The starting design is a minibinder of 81 residues, modelled against an ACT domain protein from Boseongicola.

Target: MTDDYSPERALQESVASLAPILQPGTFVYCSMLHNSDSREAMSVARAYFVEDQGVSLIIPRTEAVRLGLIFDLTLRQITLFANVPPDVIGVTRAALRTLEKRDIPANVVSAAHSDHLFVPTRRADEAVEALRQLQQRAEKSLK

Starting binder: MDYTYELTEDIRELPEPSSFGRPMVRLELQLIIRDSDGNIVKTYKDQQEVAESEIDEAVEEAKELMAIVLKQFLEAAAANQ

The predicted pose of the binder on its target:
């Protein structure tokens, strides 16, 4: 009984290991036609995705200024460090649900080492605090 | 060709404080570069939201960025003549 694997408990253990880190720097989300300008932007982008309509980019604010891009909203990056066994699913979903309850929008980038959330700059501290509270609740519930 | 430039700044208070209760402002800087006929040939914009206590530092850093960008524009324009 006590040695049986429980997907719910494994998920709770992973959420309890969550360490949200607010990364330095400010970013903007933009779209460009795919040409020589977008290739330069891609070379400095934190992330990009090539679509049929062009290239979607998350790019440092200062690089967007240097490239003459126009933006109105800036974002901060939160890295979701967690100990997530290969068969555990739902840590990032739990994080997103937590932000959704506070009406904090987030762009998600799933990467090889971690998932990352990009949130509006004004909401970033609140987002980090909400994620820390999620971790604390999960840790407490395991006892 | 001789270029002129204008750097403007706009600082406006935001209606809601930060999540930690600090008063917040929106800082916008705009660099407009004109040719000798007065036509706009390039516009650069920067936008930040910072705590009111950080305005002076944020403005200084944004102006330094605009100076770098202006220098790069003028160097590129001279190389193309």
């Amino acid at each position: 009984m006590t040695d049986d694997y429980s997907p719910e408990r494994a998920l709770q253990e992973s959420v309890a290991s969550l360490a949200p880190i607010l990364q330095p720097g400010t970013f903007v989300y933009c779209s460009m036609l795919h040409n020589s300008d977008s290739r330069e932007a891609m070379s400095v982008a934190r992330a990009y995705f090539v679509e049929d309509q062009g290239v979607s980019l998350i790019i440092p604010r200062t690089e967007a200024v240097r490239l003459g891009l126009i933006f109105d909203l800036t974002l901060r990056q939160i890295t979701l460090f967690a100990n997530v066994p290969p068969d555990v699913i739902g840590v990032t979903r739990a994080a997103l649900r937590t932000l959704e309850k506070r009406d904090i929008p987030a762009n998600v980038v799933s990467a090889a080492h971690s998932d990352h959330l990009f949130v509006p700059t004004r909401r970033a501290d609140e987002a980090v605090e909400a994620l820390r509270q999620l971790q604390q609740r999960a840790e407490k519930s395991l006892k | 060709m001789d270029y002129t430039y204008e750097l403007t700044e706009d600082i406006r208070e935001l209606p809601e404080p930060s999540s930690f209760g600090r008063p917040m402002v929106r800082l916008e800087l705009q660099l407009i570069i004109r040719d000798s006929d007065g036509n706009i040939v390039k516009t650069y914009k920067d936008q930040q939201e910072v705590a009111e206590s950080e305005i002076d530092e944020a403005v200084e850093e944004a102006k330094e960025l605009m100076a770098i960008v202006l220098k790069q524009f003028l160097e590129a324009a001279a190389a193309n003549q």

The binder's third strand lies along the target's loop around I70 and D72, its helix rests on target T62, V65 and R66, and a binder loop reaches target R122, D125 and E126. All structures and binding outcomes here are computed predictions, not measurements.

## Variant 1

Q: Binder loop residue S19 hydrogen-bonds to target E126's backbone, and strand residue E49 forms a salt bridge with target R122. Is a colleague right to expect weaker binding from S19→P/E49→D?

A: Yes, predicted binding is weaker, and no reliable pose emerges. Proline cannot donate a hydrogen bond and aspartate has less reach, so either could be responsible.

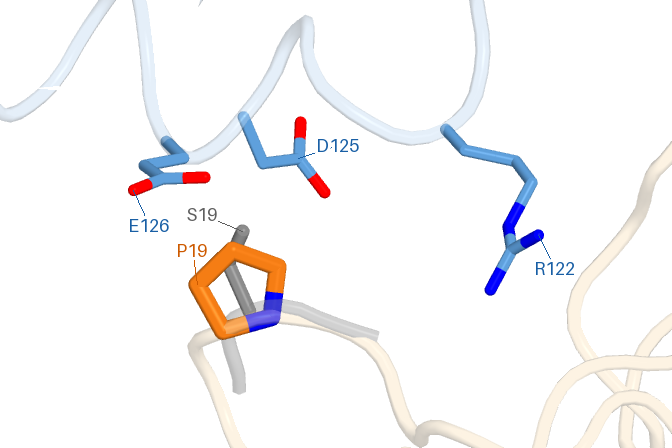
S19→P near target R122, D125 and E126, with the old side chain gray, the new one orange and target residues blue. These views use one predicted model apiece and draw its polar contacts as dashes; only those that persist from model to model count as bonds in the text.

## Variant 2

Q: Binder K45, on the third strand, rests against target I70. Does K45→L attach better?

A: No, it is predicted to attach far less well, with no dependable placement. The site may need a long, polar side chain.

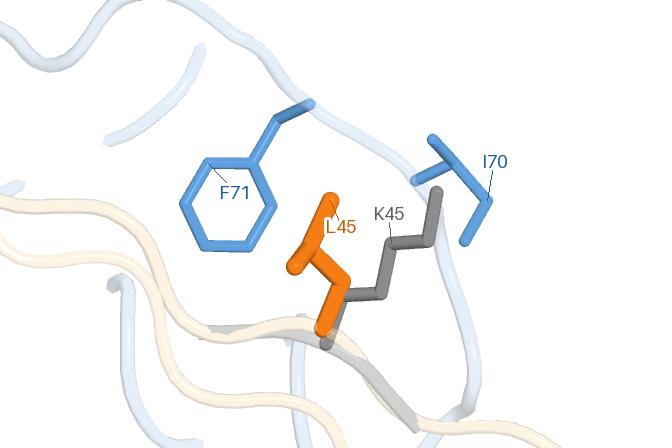
K45→L, overlaid on the earlier pose, beside target I70 and F71.

## Variant 3

Q: Binder L14, in the loop, lies against target R122. Say whether L14→F raises predicted binding.

A: It does, greatly, and this becomes the current lead. F14 still meets R122, and its flat ring probably covers the arginine better. Binder F20 and M24 gain contacts with target E129 and R122, respectively, while binder E49 trades its salt bridge for a hydrogen bond to target T74.

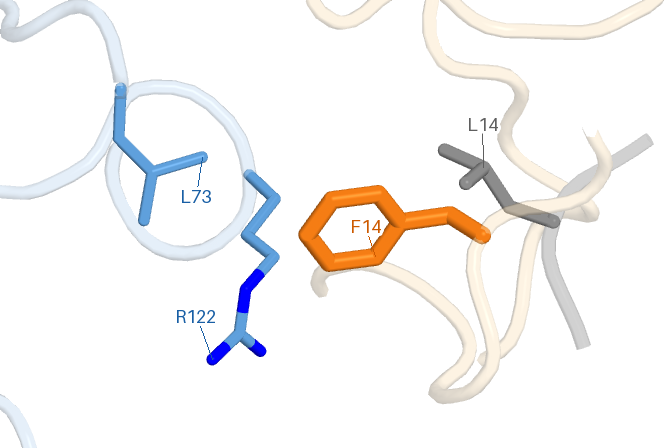
L14→F beside target L73 and R122.

## Variant 4

Q: Binder E49 now hydrogen-bonds to target T74's side chain and backbone. Gain, loss or no change from E49→V?

A: A large predicted loss, leaving the pose uncertain. Valine's side chain cannot make those bonds, which likely matters.

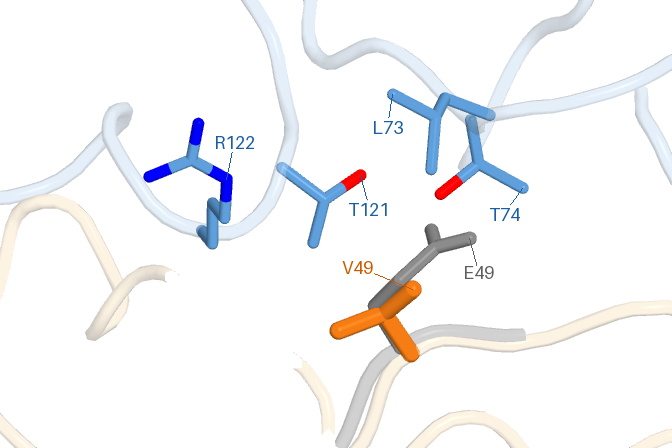
E49→V, overlaid on the earlier pose, near target L73, T74 and R122.

## Variant 5

Q: Binder loop residue E16 only grazes target R122. Is binding diminished by E16→R?

A: Yes, sharply in the prediction, and no convincing pose remains. So faint a contact explains little, though the new positive charge may repel R122.

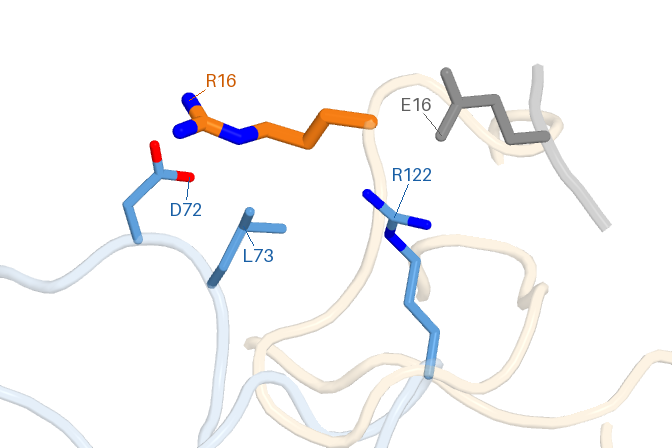
E16→R, overlaid on the earlier pose, near target D72, L73 and R122.

## Variant 6

Q: Binder F14 leans on target R122. Is it true that F14→N binds more poorly than the current lead?

A: Yes, according to the model. N14 hardly reaches R122, and binder E49 loses a hydrogen bond to target T74. A small polar group seems a poor substitute for the ring.

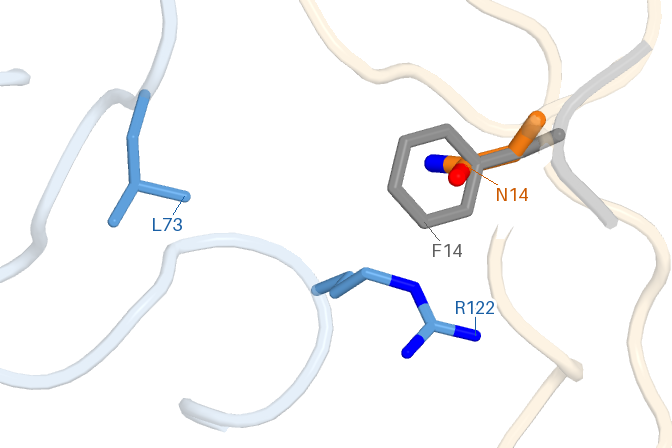
F14→N beside target L73 and R122.

## Variant 7

Q: In the current lead, binder S19 merely brushes target R123 and E126, and binder K45 brushes target V65 and F71. Does S19→N/K45→R attach better?

A: Yes, predicted attachment improves, and both replacements enter the current lead. N19 hydrogen-bonds to the target backbone at R122, A124, D125 and E126, and R45 to that of F71. Binder F20's backbone also bonds to target E126. Either replacement could account for the gain.

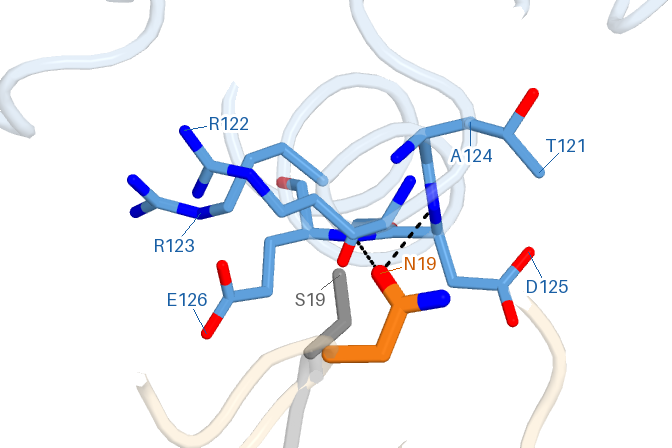
S19→N beside the target stretch from T121 to E126.

## Variant 8

Q: Binder E49 touches target L73 and hydrogen-bonds to T74. Say whether E49→N raises binding.

A: It doesn't; predicted binding falls steeply, without a trustworthy pose. Polarity alone appears insufficient, and glutamate's length or charge may be needed.

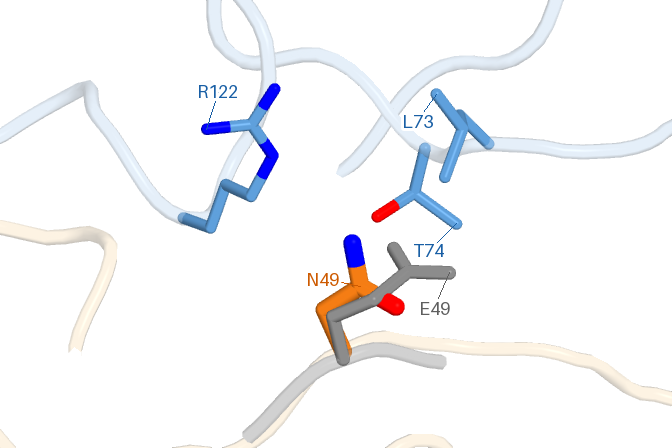
E49→N, overlaid on the earlier pose, near target L73, T74 and R122.

## Variant 9

Q: Binder M24, on the second strand, sits against target R122. Gain, loss or no change from M24→Y?

A: Essentially no predicted change, so M24 stays. Tyrosine keeps the R122 contact, though binder F20's backbone bond to target E126 disappears. Either bulky side chain seems adequate.

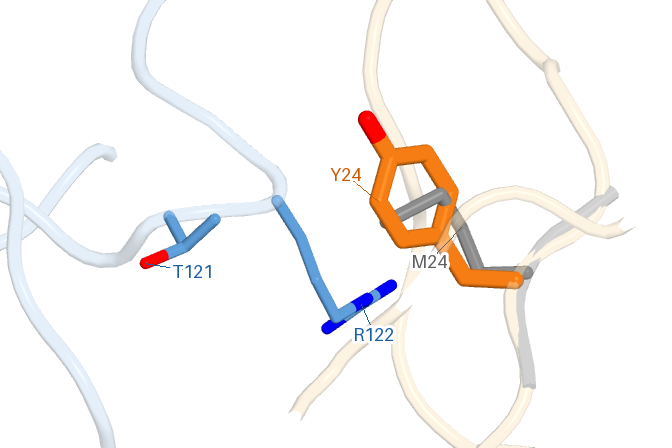
M24→Y beside target T121 and R122.

## Variant 10

Q: Binder S18 skims target R122 and R123, while N19 bonds along the neighboring target backbone. Is binding diminished by S18→D/N19→S?

A: Yes, the model finds it diminished. D18 only skims R122. S19 bonds to R122's backbone and to E126, but binder F20 loses touch with target E126 and E129. The loop may be less well anchored, though neither replacement is tested alone.

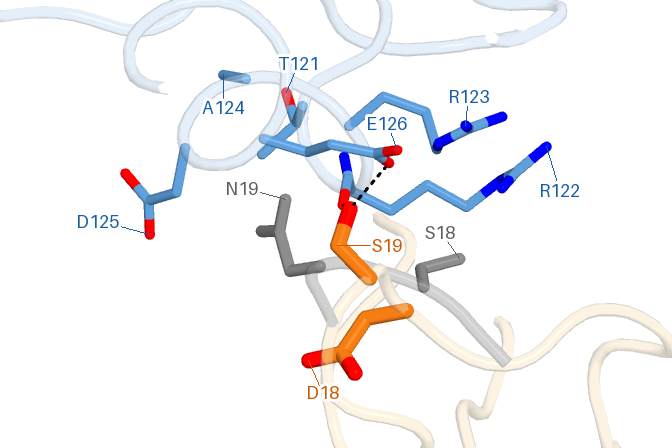
S18→D/N19→S beside target residues T121 to E126.

## Variant 11

Q: Binder D46, on the third strand, forms a salt bridge with target R61 and touches V65. A colleague expects D46→S to bind more poorly. Do the predictions agree?

A: Yes, predicted binding is much poorer, and the pose is unresolved. Neutral serine cannot form the salt bridge, a likely cause.

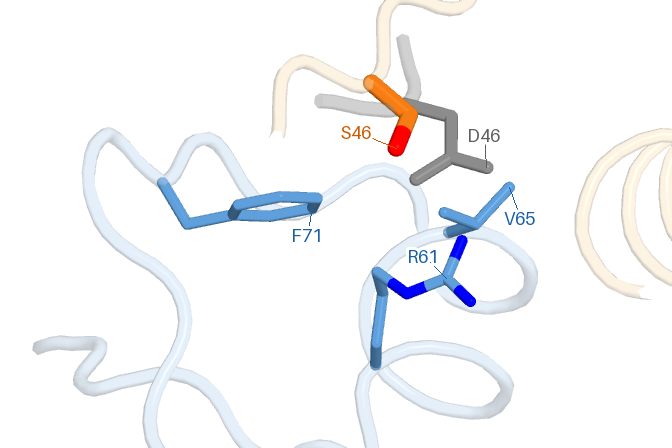
D46→S near target R61, V65 and F71.

## Variant 12

Q: Binder Q47, on the same strand, hydrogen-bonds to target D72's side chain and backbone. Does Q47→E attach better?

A: No, it is predicted to attach far less well. E47 puts a negative charge beside D72, probably repelling it. Binder E49 gains contact with target R122, but binder N19 loses several of its interactions.

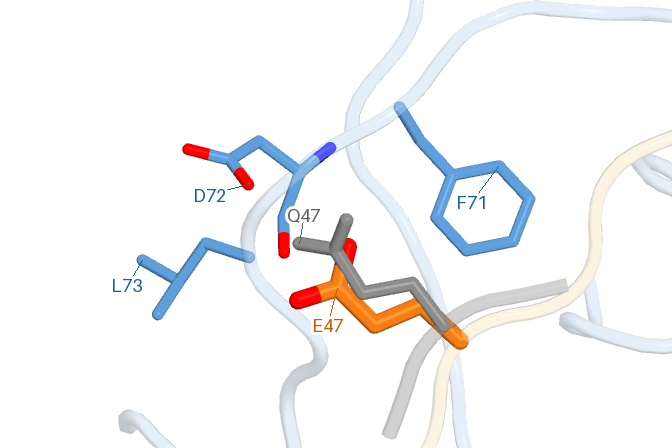
Q47→E beside target F71, D72 and L73.

## Variant 13

Q: Binder D46 pairs with target R61, and binder V69, on the helix, contacts target R66. Say whether D46→Y/V69→Y raises binding.

A: It doesn't; computed binding drops heavily, with no credible pose. The lost charge or crowding by either ring could explain it.

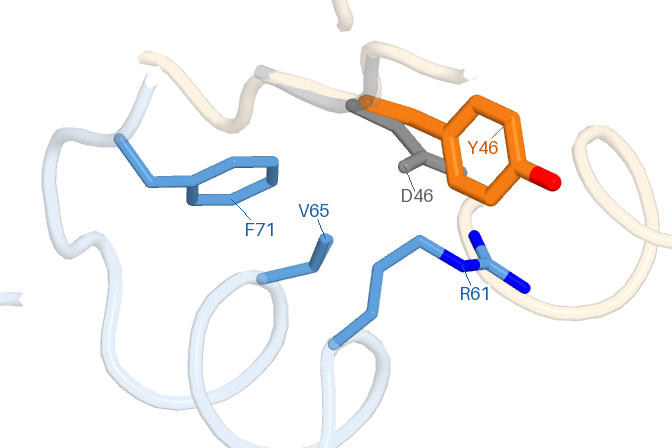
D46→Y, overlaid on the earlier pose, near target R61, V65 and F71.

## Variant 14

Q: Binder R26, on the second strand, forms a salt bridge with target D72, and helix residue L65 nestles against target T62 and V65. Gain, loss or no change from R26→K/L65→M?

A: A predicted loss, although both new residues keep those contacts. Elsewhere, binder R22 loses a salt bridge to target D125, F20 loses its backbone bond to target E126, and Y44 shifts from target G68 to V65. The contacts single out neither replacement.

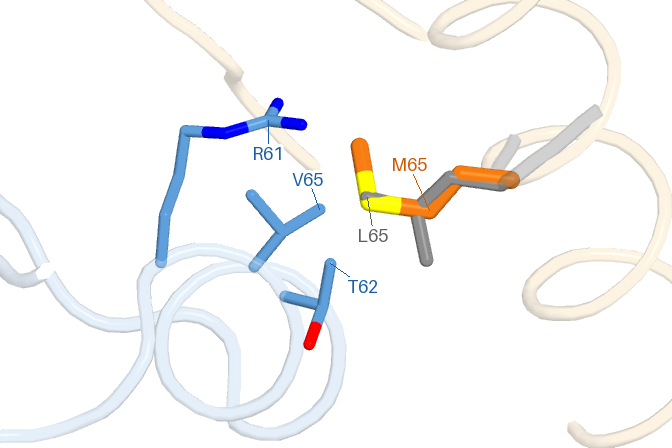
L65→M beside target R61, T62 and V65.

## Variant 15

Q: Binder F14 covers target R122, and binder R45 hydrogen-bonds to target F71's backbone. Is binding diminished by F14→L/R45→H?

A: Yes, severely in the model. L14 still meets R122, but H45 makes only glancing contacts, and binder N19 loses its hold on target R122 and R123. Leucine fared worse at position 14 before, so histidine's share is unclear.

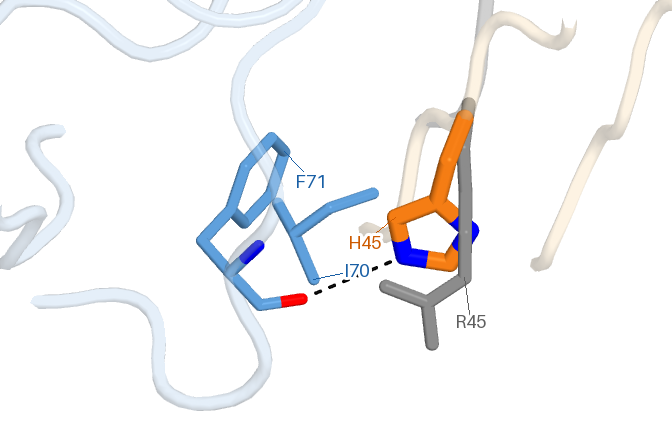
R45→H beside target I70 and F71.

## Variant 16

Q: Binder E49 lies on target L73 and bonds to T74. Is it true that E49→R binds more poorly?

A: Yes, much more poorly by prediction, and no pose is well supported. Arginine replaces a hydrogen-bond acceptor with a donor and may also repel target R122.

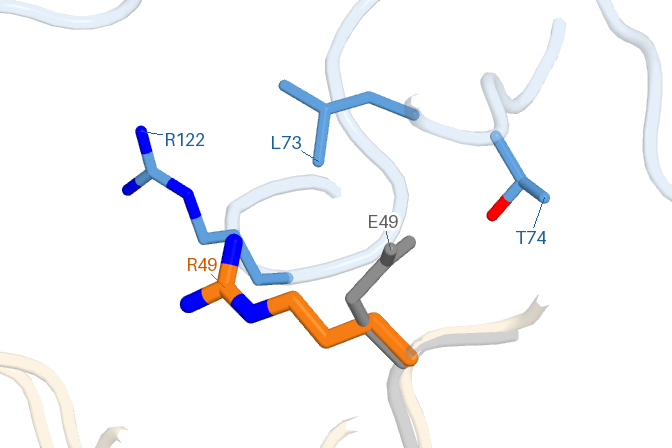
E49→R, overlaid on the earlier pose, near target L73, T74 and R122.

## Variant 17

Q: Binder Q47 hydrogen-bonds to target D72. Does Q47→N attach better?

A: Yes, it is predicted to attach better and becomes the current lead. N47 rests on target F71 and bonds to its backbone, while binder R26 gains a bond to target D72's backbone. Binder F20's backbone bond to target E126 goes. The shorter neutral amide may let the strands settle more favorably.

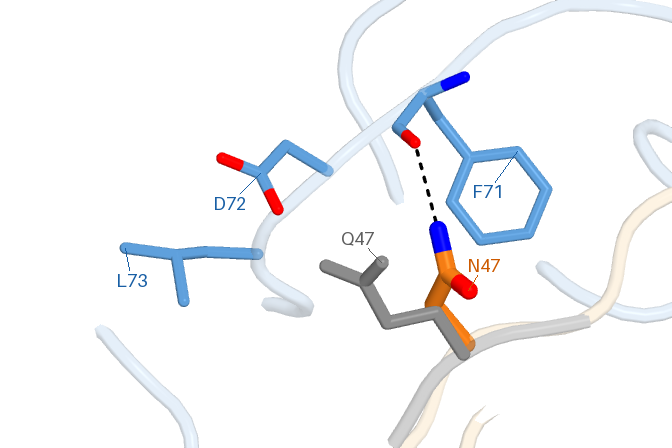
Q47→N beside target F71, D72 and L73.

## Variant 18

Q: Binder D46 forms a salt bridge with target R61 and touches V65. Say whether D46→E raises binding.

A: It doesn't; predicted binding falls greatly, and the placement is unreliable. The charge is preserved, so aspartate's shorter reach probably matters too.

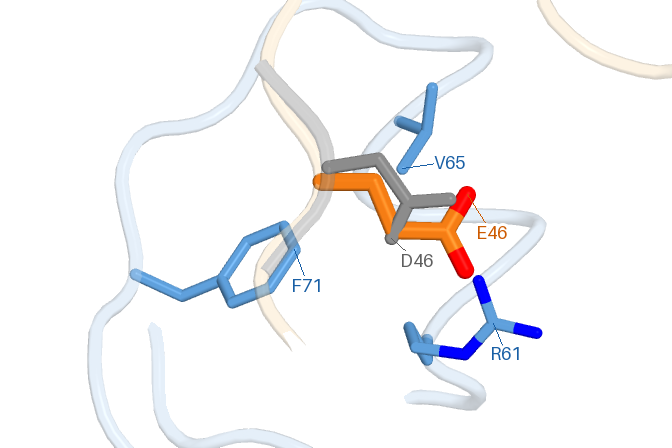
D46→E, overlaid on the earlier pose, near target R61, V65 and F71.

## What the target wants

The best design is variant 17, carrying L14→F/S19→N/K45→R/Q47→N. It is predicted to bind far better than the start, with a confidently modelled interface.

Final binder: MDYTYELTEDIREFPEPSNFGRPMVRLELQLIIRDSDGNIVKTYRDNQEVAESEIDEAVEEAKELMAIVLKQFLEAAAANQ

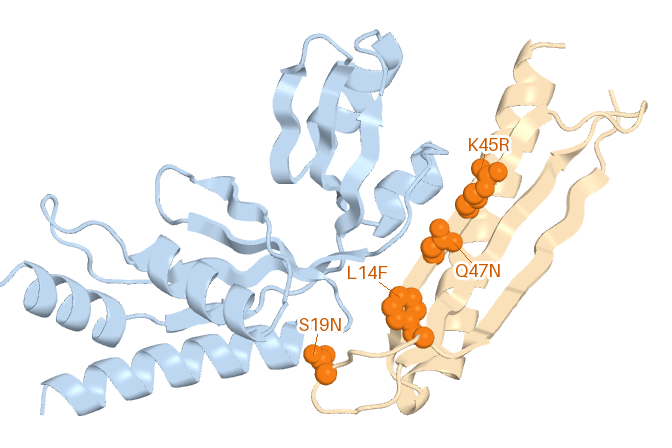
The final complex, with the target pale blue, the binder pale orange and side chains that differ from the start as orange spheres.

Along the binder's third strand, the predictions favor aspartate at 46 against target R61, asparagine at 47 against target F71, and glutamate at 49 against target L73 and T74. In the loop, they favor phenylalanine at 14 against target R122, where binder position 24 accepts methionine or tyrosine. Binder N19 and R45 help as a pair, although their hydrogen bonds are not evident in the final model.

Binder R26 pairs with target D72, and F20 lies across target D125, E126 and E129. On the helix, binder E61 pairs with target R61, while L65, M66 and V69 cover target T62, V65 and R66. None of these binder positions is tested alone.

The predictions argue against an acid at binder position 47, arginine at 16, leucine at 45 and smaller side chains at 14. They also disfavor every replacement tried at 46 and 49, even chemically similar ones.